# A three-helix minibinder against a YdeI/OmpD-associated protein

The site on this bacteriocin-protection protein of the YdeI/OmpD-associated family poses a mixed chemical problem. Aromatic and aliphatic side chains lie among lysines, arginines and carboxylates, so a binder must cover nonpolar surface while accommodating charge. All structures and binding effects described here are computed rather than measured.

Target sequence: MTSEKPISFKNRDEWRNWLESNHNTSLEAWLLFHKKHVSTRALEYSDAVEEGIRFGWIDGKLKRIDDRTHKIRFTPRKPNSLWSEYNRDRAEKLLREGKMTERGLAAVNAAKKNGRWAEAYSMRKPLSIPPDLISALRHNGKAWDNFRQLSKSKKYAFIFWVESAKRDETRRKRIREVASQTSKGEAHEQ

Starting binder: MDDDDIKDLIKIIRILIDIIKKNGGKSEKDQGIIAQLEEIKQAAKDNPDEILVIDKVEQVLFD

Predicted starting complex, target first:
């Protein structure tokens, strides 16, 4: 059986049982998700993520199979992996409920120790424009005025792209590119 | 952003793809990010699930 062959779980309990048996020894599981329909949904994505957190696993790459199905890769969480606010909130609930396995606890403790827990990211929060981006926009012609007039979606996209840079050099390059695009795009595209 | 509006999420994904392409978009990493965002965008159109879409976009951008 290939490592990418998807597994179709009938419900949350089947996925949990698989994790109980395999989470310490397996390197991955590709879970099959079907298009939401009125009455026959099996395992919900959000429930699958919560069970993964209990066992120190994380969801990752999505691959579309067809217009009705896709698969999502689940793997053991690496110690340095980033945490979303969504995953942190779910992990906090699981901690309060006493539902974490030993590996789940170890993943949370590692994240607390290396700073990933405190710096959890979210697209769901109201965005503030980072000060270094503001500074660059103000030093580039019309860029600041144009940026402020962009749609909420466009602002989100630029800010998230800048914030997602891991290295300072990359972040600076992206900030310059945002300033360039906002100066040119608004000046030409009314 | 209102995470209940899948249409806005699809728009944000399209914009992100455009941003990366305009920034050069030729490296293997950039092409991989674009390919993943295209997969997520199509999955969102086929089967709207705001939690999934947000989570996947966050992972592609922050991982």
């Amino acid at each position: 059986m290939t490592s990418e062959k998807p597994i179709s779980f009938k419900n949350r309990d089947e996925w949990r049982n698989w994790l109980e048996s395999n989470h310490n020894t397996s390197l991955e599981a590709w879970l099959l998700f079907h298009k939401k329909h009125v009455s026959t949904r099996a395992l919900e994505y959000s429930d699958a993520v919560e069970e993964g957190i209990r066992f120190g696993w994380i969801d990752g790459k999505l691959k579309r199979i067809d217009d009705r199905t896709h698969k999502i890769r689940f793997t053991p969480r690496k110690p340095n992996s980033l945490w979303s606010e969504y995953n942190r909130d779910r992990a906090e609930k699981l901690l309060r409920e006493g539902k974490m396995t030993e590996r789940g606890l170890a993943a949370v403790n590692a994240a607390k120790k290396n700073g990933r827990w405190a710096e959890a990211y979210s697209m769901r929060k109201p965005l503030s424009i980072p000060p270094d981006l503001i500074s660059a926009l103000r030093h580039n012609g019309k860029a600041w005025d144009n940026f402020r007039q962009l749609s909420k979606s466009k602002k989100y996209a630029f800010i998230f792209w800048v914030e997602s840079a891991k290295r300072d050099e990359t972040r600076r390059k992206r900030i310059r590119e945002v300033a360039s695009q906002t100066s040119k795009g608004e000046a030409h595209e009314q | 952003m209102d995470d209940d509006d899948i249409k806005d999420l699809i728009k944000i994904i399209r914009i992100l793809i455009d941003i990366i392409k305009k920034n050069g978009g030729k490296s293997e990493k950039d092409q991989g990010i674009i390919a993943q965002l295209e997969e997520i965008k199509q999955a969102a159109k086929d089967n709207p699930d705001e939690i999934l879409v947000i989570d996947k976009v966050e992972q592609v951008l922050f991982d």

Each mutant is built on, and compared with, the best design so far, called the incumbent. Replacements always concern the binder.

## Helices 2 and 3 and their connecting loop

Under p.Ile51Leu, the predicted interface becomes neither stronger nor weaker. In helix 3, isoleucine touches target Tyr45 and Tyr86, whereas its isomer reaches only Tyr86. Binder Asp55 also loses a salt bridge to target Arg124. These losses do not register in the outcome, and isoleucine stays.

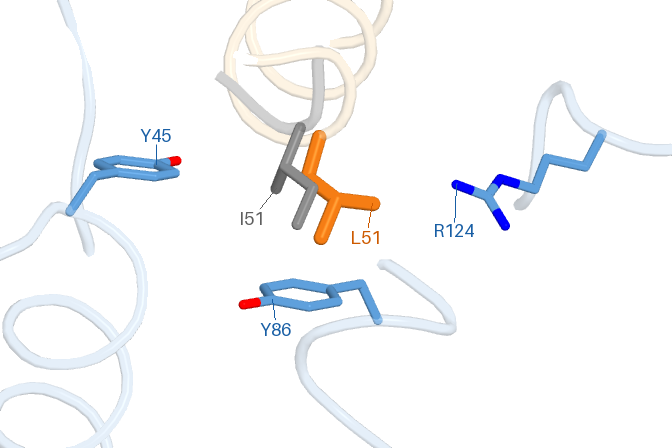
The p.Ile51Leu site with target Tyr45, Tyr86 and Arg124; in all close-ups the old side chain is gray, the new one orange and the target's residues blue. Here and below, any dashes link polar atoms that lie close in one sampled model; some don't hold up in repeat predictions, and the text doesn't count them.

The replacement p.Ala43Val is a predicted gain for binding. Alanine in helix 2 meets only target Leu62, while valine also reaches Arg64 and His70 on the target's strands. Its extra methyl groups probably fill space there, although binder Leu52 gives up some packing. This mutant becomes the incumbent.

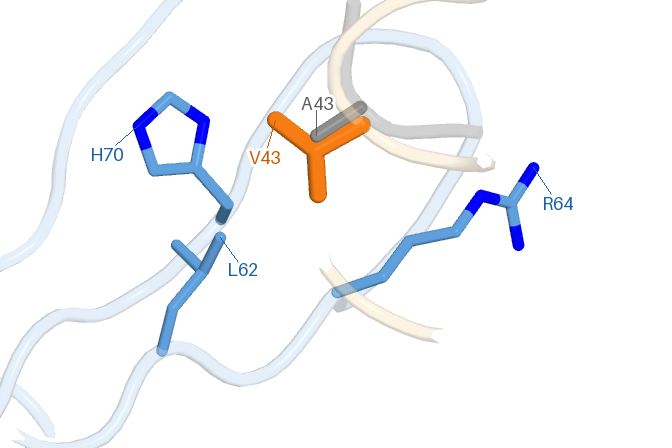
The p.Ala43Val site with target Leu62, Arg64 and His70.

The mutant combining p.Glu39Arg, p.Asp46Asn and p.Asp63Tyr is predicted to bind more weakly than the incumbent. In helix 2, arginine loses the glutamate's hydrogen bond to the backbone of target Arg64, and asparagine loses the aspartate's salt bridge to Arg64 and its contact with target Asp67. The C-terminal tyrosine adds packing against target Leu82. Removing two carboxylates beside an arginine plausibly hurts, but no replacement can be blamed individually, and none is kept.

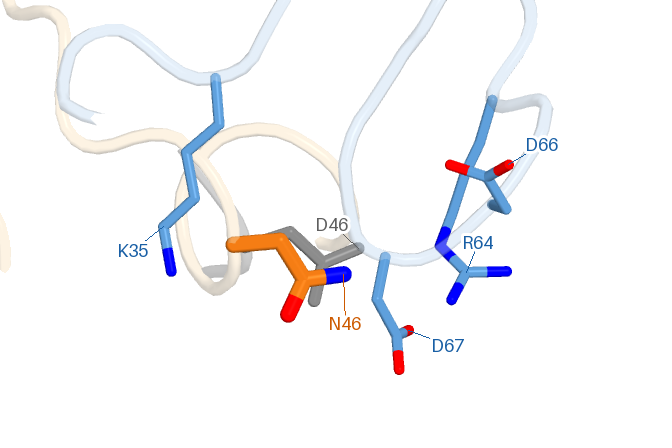
The p.Asp46Asn site with target Lys35, Arg64, Asp66 and Asp67.

With p.Asp49Glu in the loop before helix 3, predicted binding is level with the incumbent's. Aspartate only grazes target Lys36 and Tyr45. The longer glutamate hydrogen-bonds to the backbone of target Tyr45 and Ser46, but approaches the like charge of target Glu44, which may cancel the benefit. Aspartate remains.

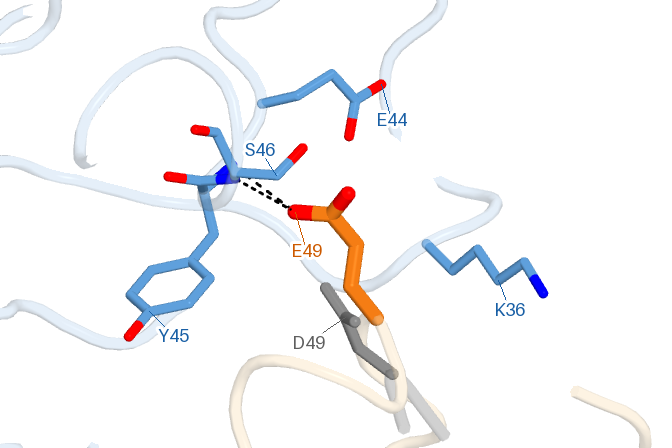
The p.Asp49Glu site with target Lys36, Glu44, Tyr45 and Ser46.

## Helix 1 and the tyrosine-facing side of helix 3

When p.Ile20Ser is introduced, predicted binding holds steady. The helix 1 isoleucine only brushes target Trp161, and serine makes no lasting contact, so there is apparently little to lose. The incumbent is unchanged.

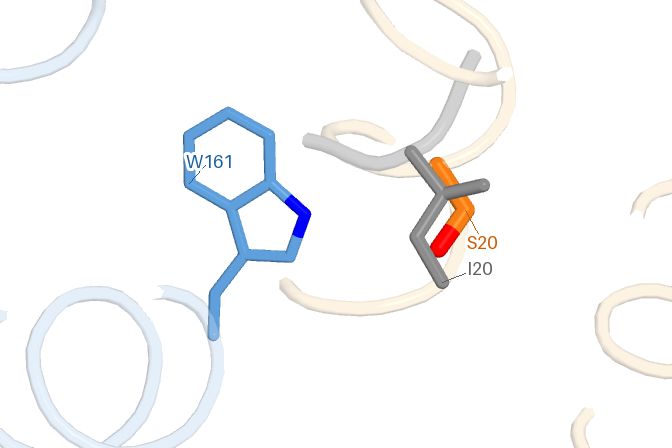
The p.Ile20Ser site with target Trp161.

Under p.Asp55Thr, the modelled interface is about as strong as before. The helix 3 aspartate hydrogen-bonds to target Tyr45 and forms salt bridges with target Arg90 and Arg124. Threonine still lies against Tyr45 and hydrogen-bonds to Arg124, suggesting that the charge is dispensable. It is not adopted.

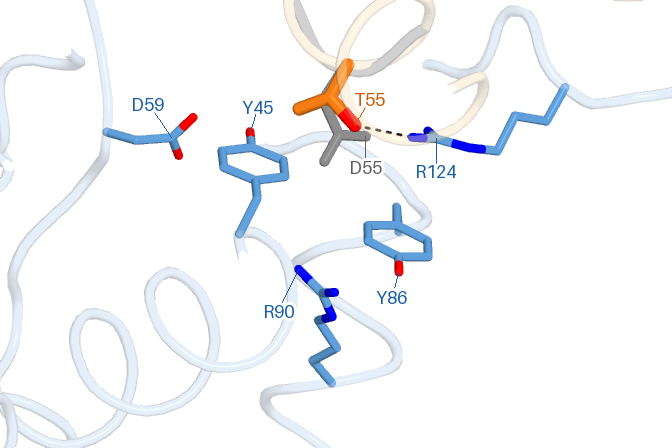
The p.Asp55Thr site with target Tyr45, Asp59, Tyr86, Arg90 and Arg124.

Together, p.Ile19Leu, p.Lys29Arg and p.Asp55Gln are a predicted gain for binding. In helix 1, Leu19 retains contact with target Phe158 and Trp161 but not Ala157, and binder Leu16 now reaches Trp161. Arg29 in helix 2, like the lysine, sits near the positive charge of target Lys166. Gln55 trades the salt bridges for hydrogen bonds to target Ser84 and Asn87, and rests against target Tyr45 and Tyr86. Its longer, neutral side chain may suit these uncharged partners, but the credit cannot be divided. All three replacements enter the incumbent.

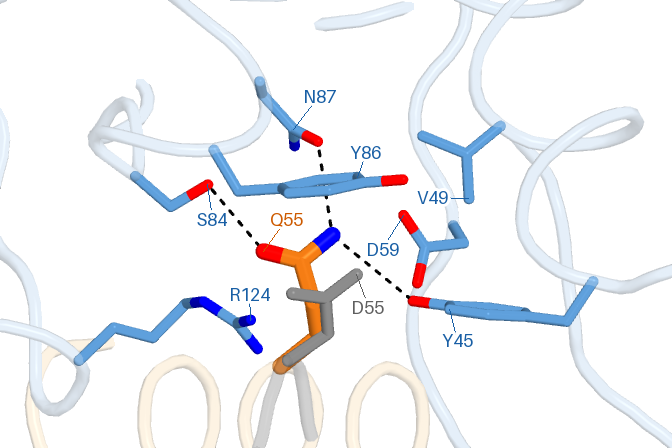
The p.Asp55Gln site with target Tyr45, Ser84, Tyr86, Asn87 and Arg124.

With p.Ile54Phe, computed binding is essentially flat. Both side chains lie against target Arg124 from helix 3, and the ring finds no additional partner, which may be why its bulk brings nothing. Isoleucine is retained.

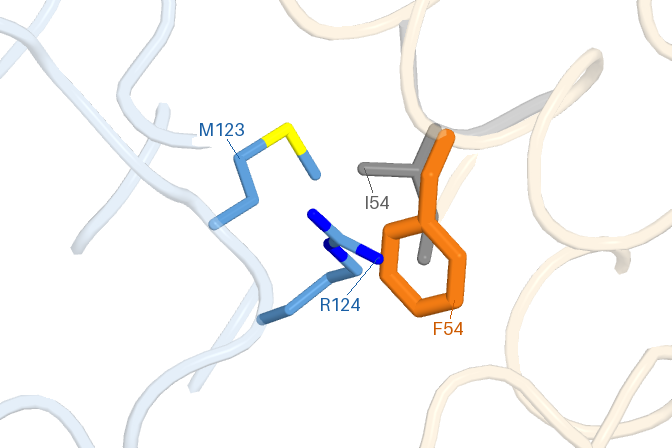
The p.Ile54Phe site with target Met123 and Arg124.

## The loop after helix 2 and its neighbours

When p.Asn47Leu is introduced, predicted binding declines. The loop asparagine hydrogen-bonds to the backbone of target His34 and Lys36. Leucine cannot do so and instead contacts target Leu62, while binder Asp46 loses its salt bridge to target Arg64 and binder Ile40 leaves Leu62. The hydrophobic side chain seems to disturb the surrounding arrangement, and it is discarded.

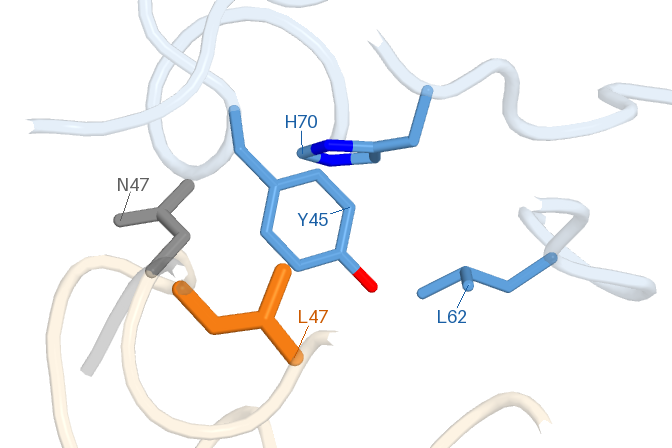
The p.Asn47Leu site, with the old binder laid onto the new pose, and target Tyr45, Leu62 and His70.

Under p.Gln55Tyr, the predicted interface neither strengthens nor weakens. Tyrosine only skims target Tyr45, giving up glutamine's packing and its hydrogen bonds to target Ser84 and Asn87. The contacts do not explain why this costs so little. Glutamine stays.

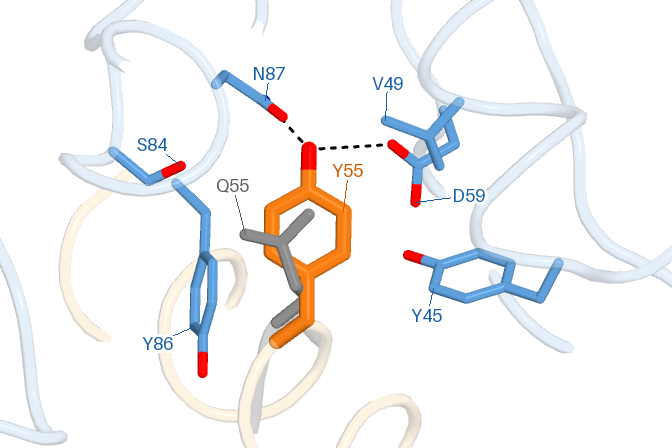
The p.Gln55Tyr site with target Tyr45, Ser84, Tyr86 and Asn87.

The combination of p.Asp8Glu, p.Asn47Gly and p.Gln55Glu is predicted to be binding-neutral. In helix 1, Glu8 hydrogen-bonds to target Ser153, which aspartate scarcely reaches. Gly47 forfeits the asparagine's hydrogen bonds, and Glu55 keeps the tyrosine packing and the bond to target Ser84 but loses that to Asn87. Gains and losses may offset one another, or all may be small. None is carried forward.

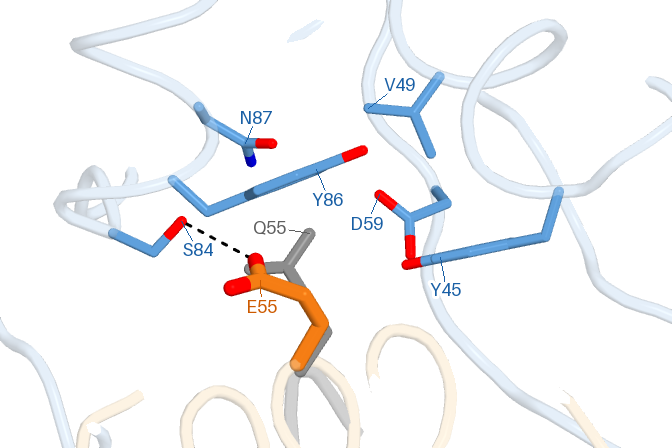
The p.Gln55Glu site with target Tyr45, Ser84, Tyr86 and Asn87.

## The tryptophan patch and the polar margins

The p.Ile20Phe mutant is predicted to bind more strongly than the incumbent. Where isoleucine hardly touches target Trp161, phenylalanine settles against it, and binder Leu61 gains contact with target Ser164. Since serine here makes no difference, the likely explanation is that the large ring reaches aromatic surface that smaller side chains leave unused. This mutant becomes the incumbent.

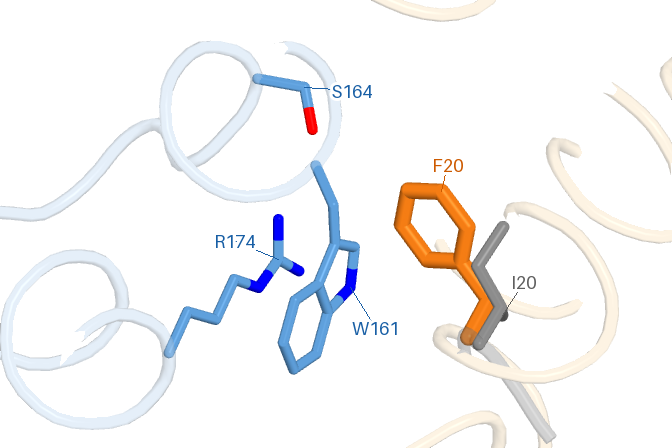
The p.Ile20Phe site with target Trp161, Ser164 and Arg174.

With p.Asn47Gly alone, predicted binding is level with the incumbent's. Asparagine, which now hydrogen-bonds to target His37, gives way to a residue that only grazes target Lys35, while the backbone of binder Asp46 gains a hydrogen bond to Lys35. Glycine's neutrality suggests that leucine's cost comes from what it adds more than from the missing amide. Asparagine remains.

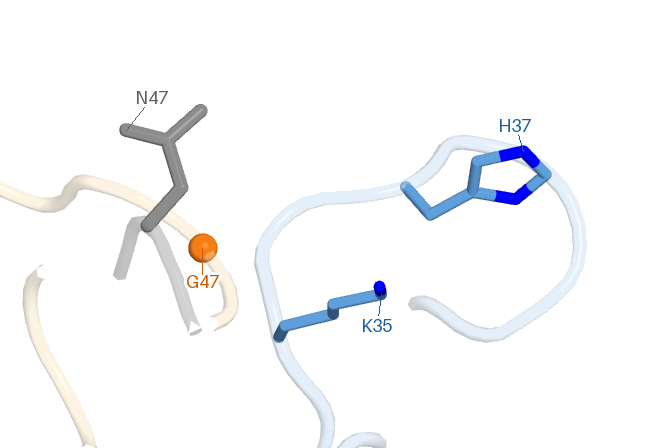
The p.Asn47Gly site with target Lys35 and His37.

When p.Ile51Glu is introduced, computed binding holds steady. Glutamate preserves the packing against target Tyr86, hydrogen-bonds to it and forms a salt bridge with target Arg90. The cost of stripping water from the carboxylate may offset these additions, and it is not adopted.

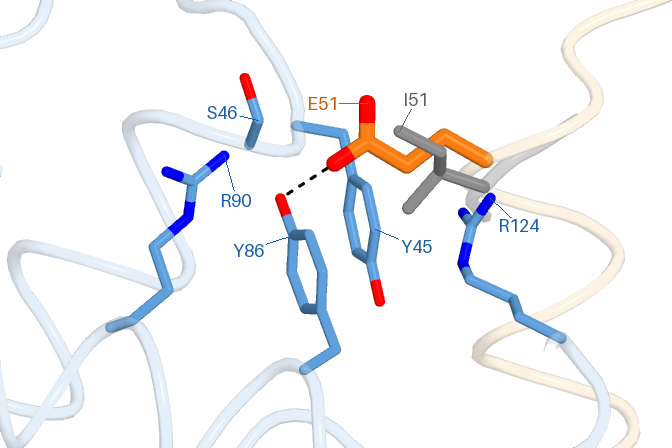
The p.Ile51Glu site with target Tyr45, Tyr86, Arg90 and Arg124.

Under p.Gln42Glu, the predicted interface is about as strong as before. Both side chains make only glancing contact with target Arg64 from helix 2, and the new charge forms no salt bridge. Glutamine is retained.

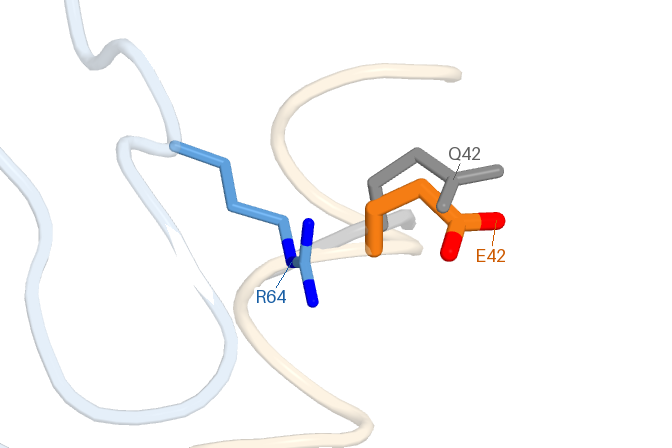
The p.Gln42Glu site with target Arg64.

## What the target asks of a binder

The best design carries p.Ile19Leu, p.Ile20Phe, p.Lys29Arg, p.Ala43Val and p.Asp55Gln. It is predicted to bind far better than the starting binder, and its interface is modelled with confidence.

Final binder: MDDDDIKDLIKIIRILIDLFKKNGGKSERDQGIIAQLEEIKQVAKDNPDEILVIQKVEQVLFD

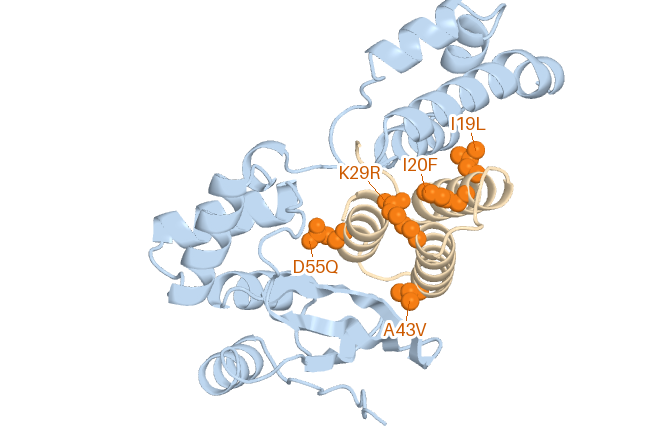
The final complex, with the target in pale blue, the binder in pale orange and the side chains that differ from the start as orange spheres.

The predictions favor fuller nonpolar packing at two places: a valine at binder position 43 against target Leu62, Arg64 and His70, and a phenylalanine at position 20 against target Trp161. Binder Ile12, Ile15, Leu16 and Leu19 cover the target helix running from Ser153 to Trp161. In helix 3, binder Leu52, Leu61 and Phe62 add packing and Lys56 pairs with target Asp59, although these positions are untested.

The predictions also favor keeping binder Glu39 and Asp46 beside target Arg64. Both weaker mutants lose the Asp46 salt bridge, though neither isolates its effect. Position 47 accepts asparagine or glycine, but leucine is best avoided. Binder positions 42, 49, 51, 54 and 55 tolerate the alternatives tried, and extra bulk or a new salt bridge there brings no predicted gain by itself.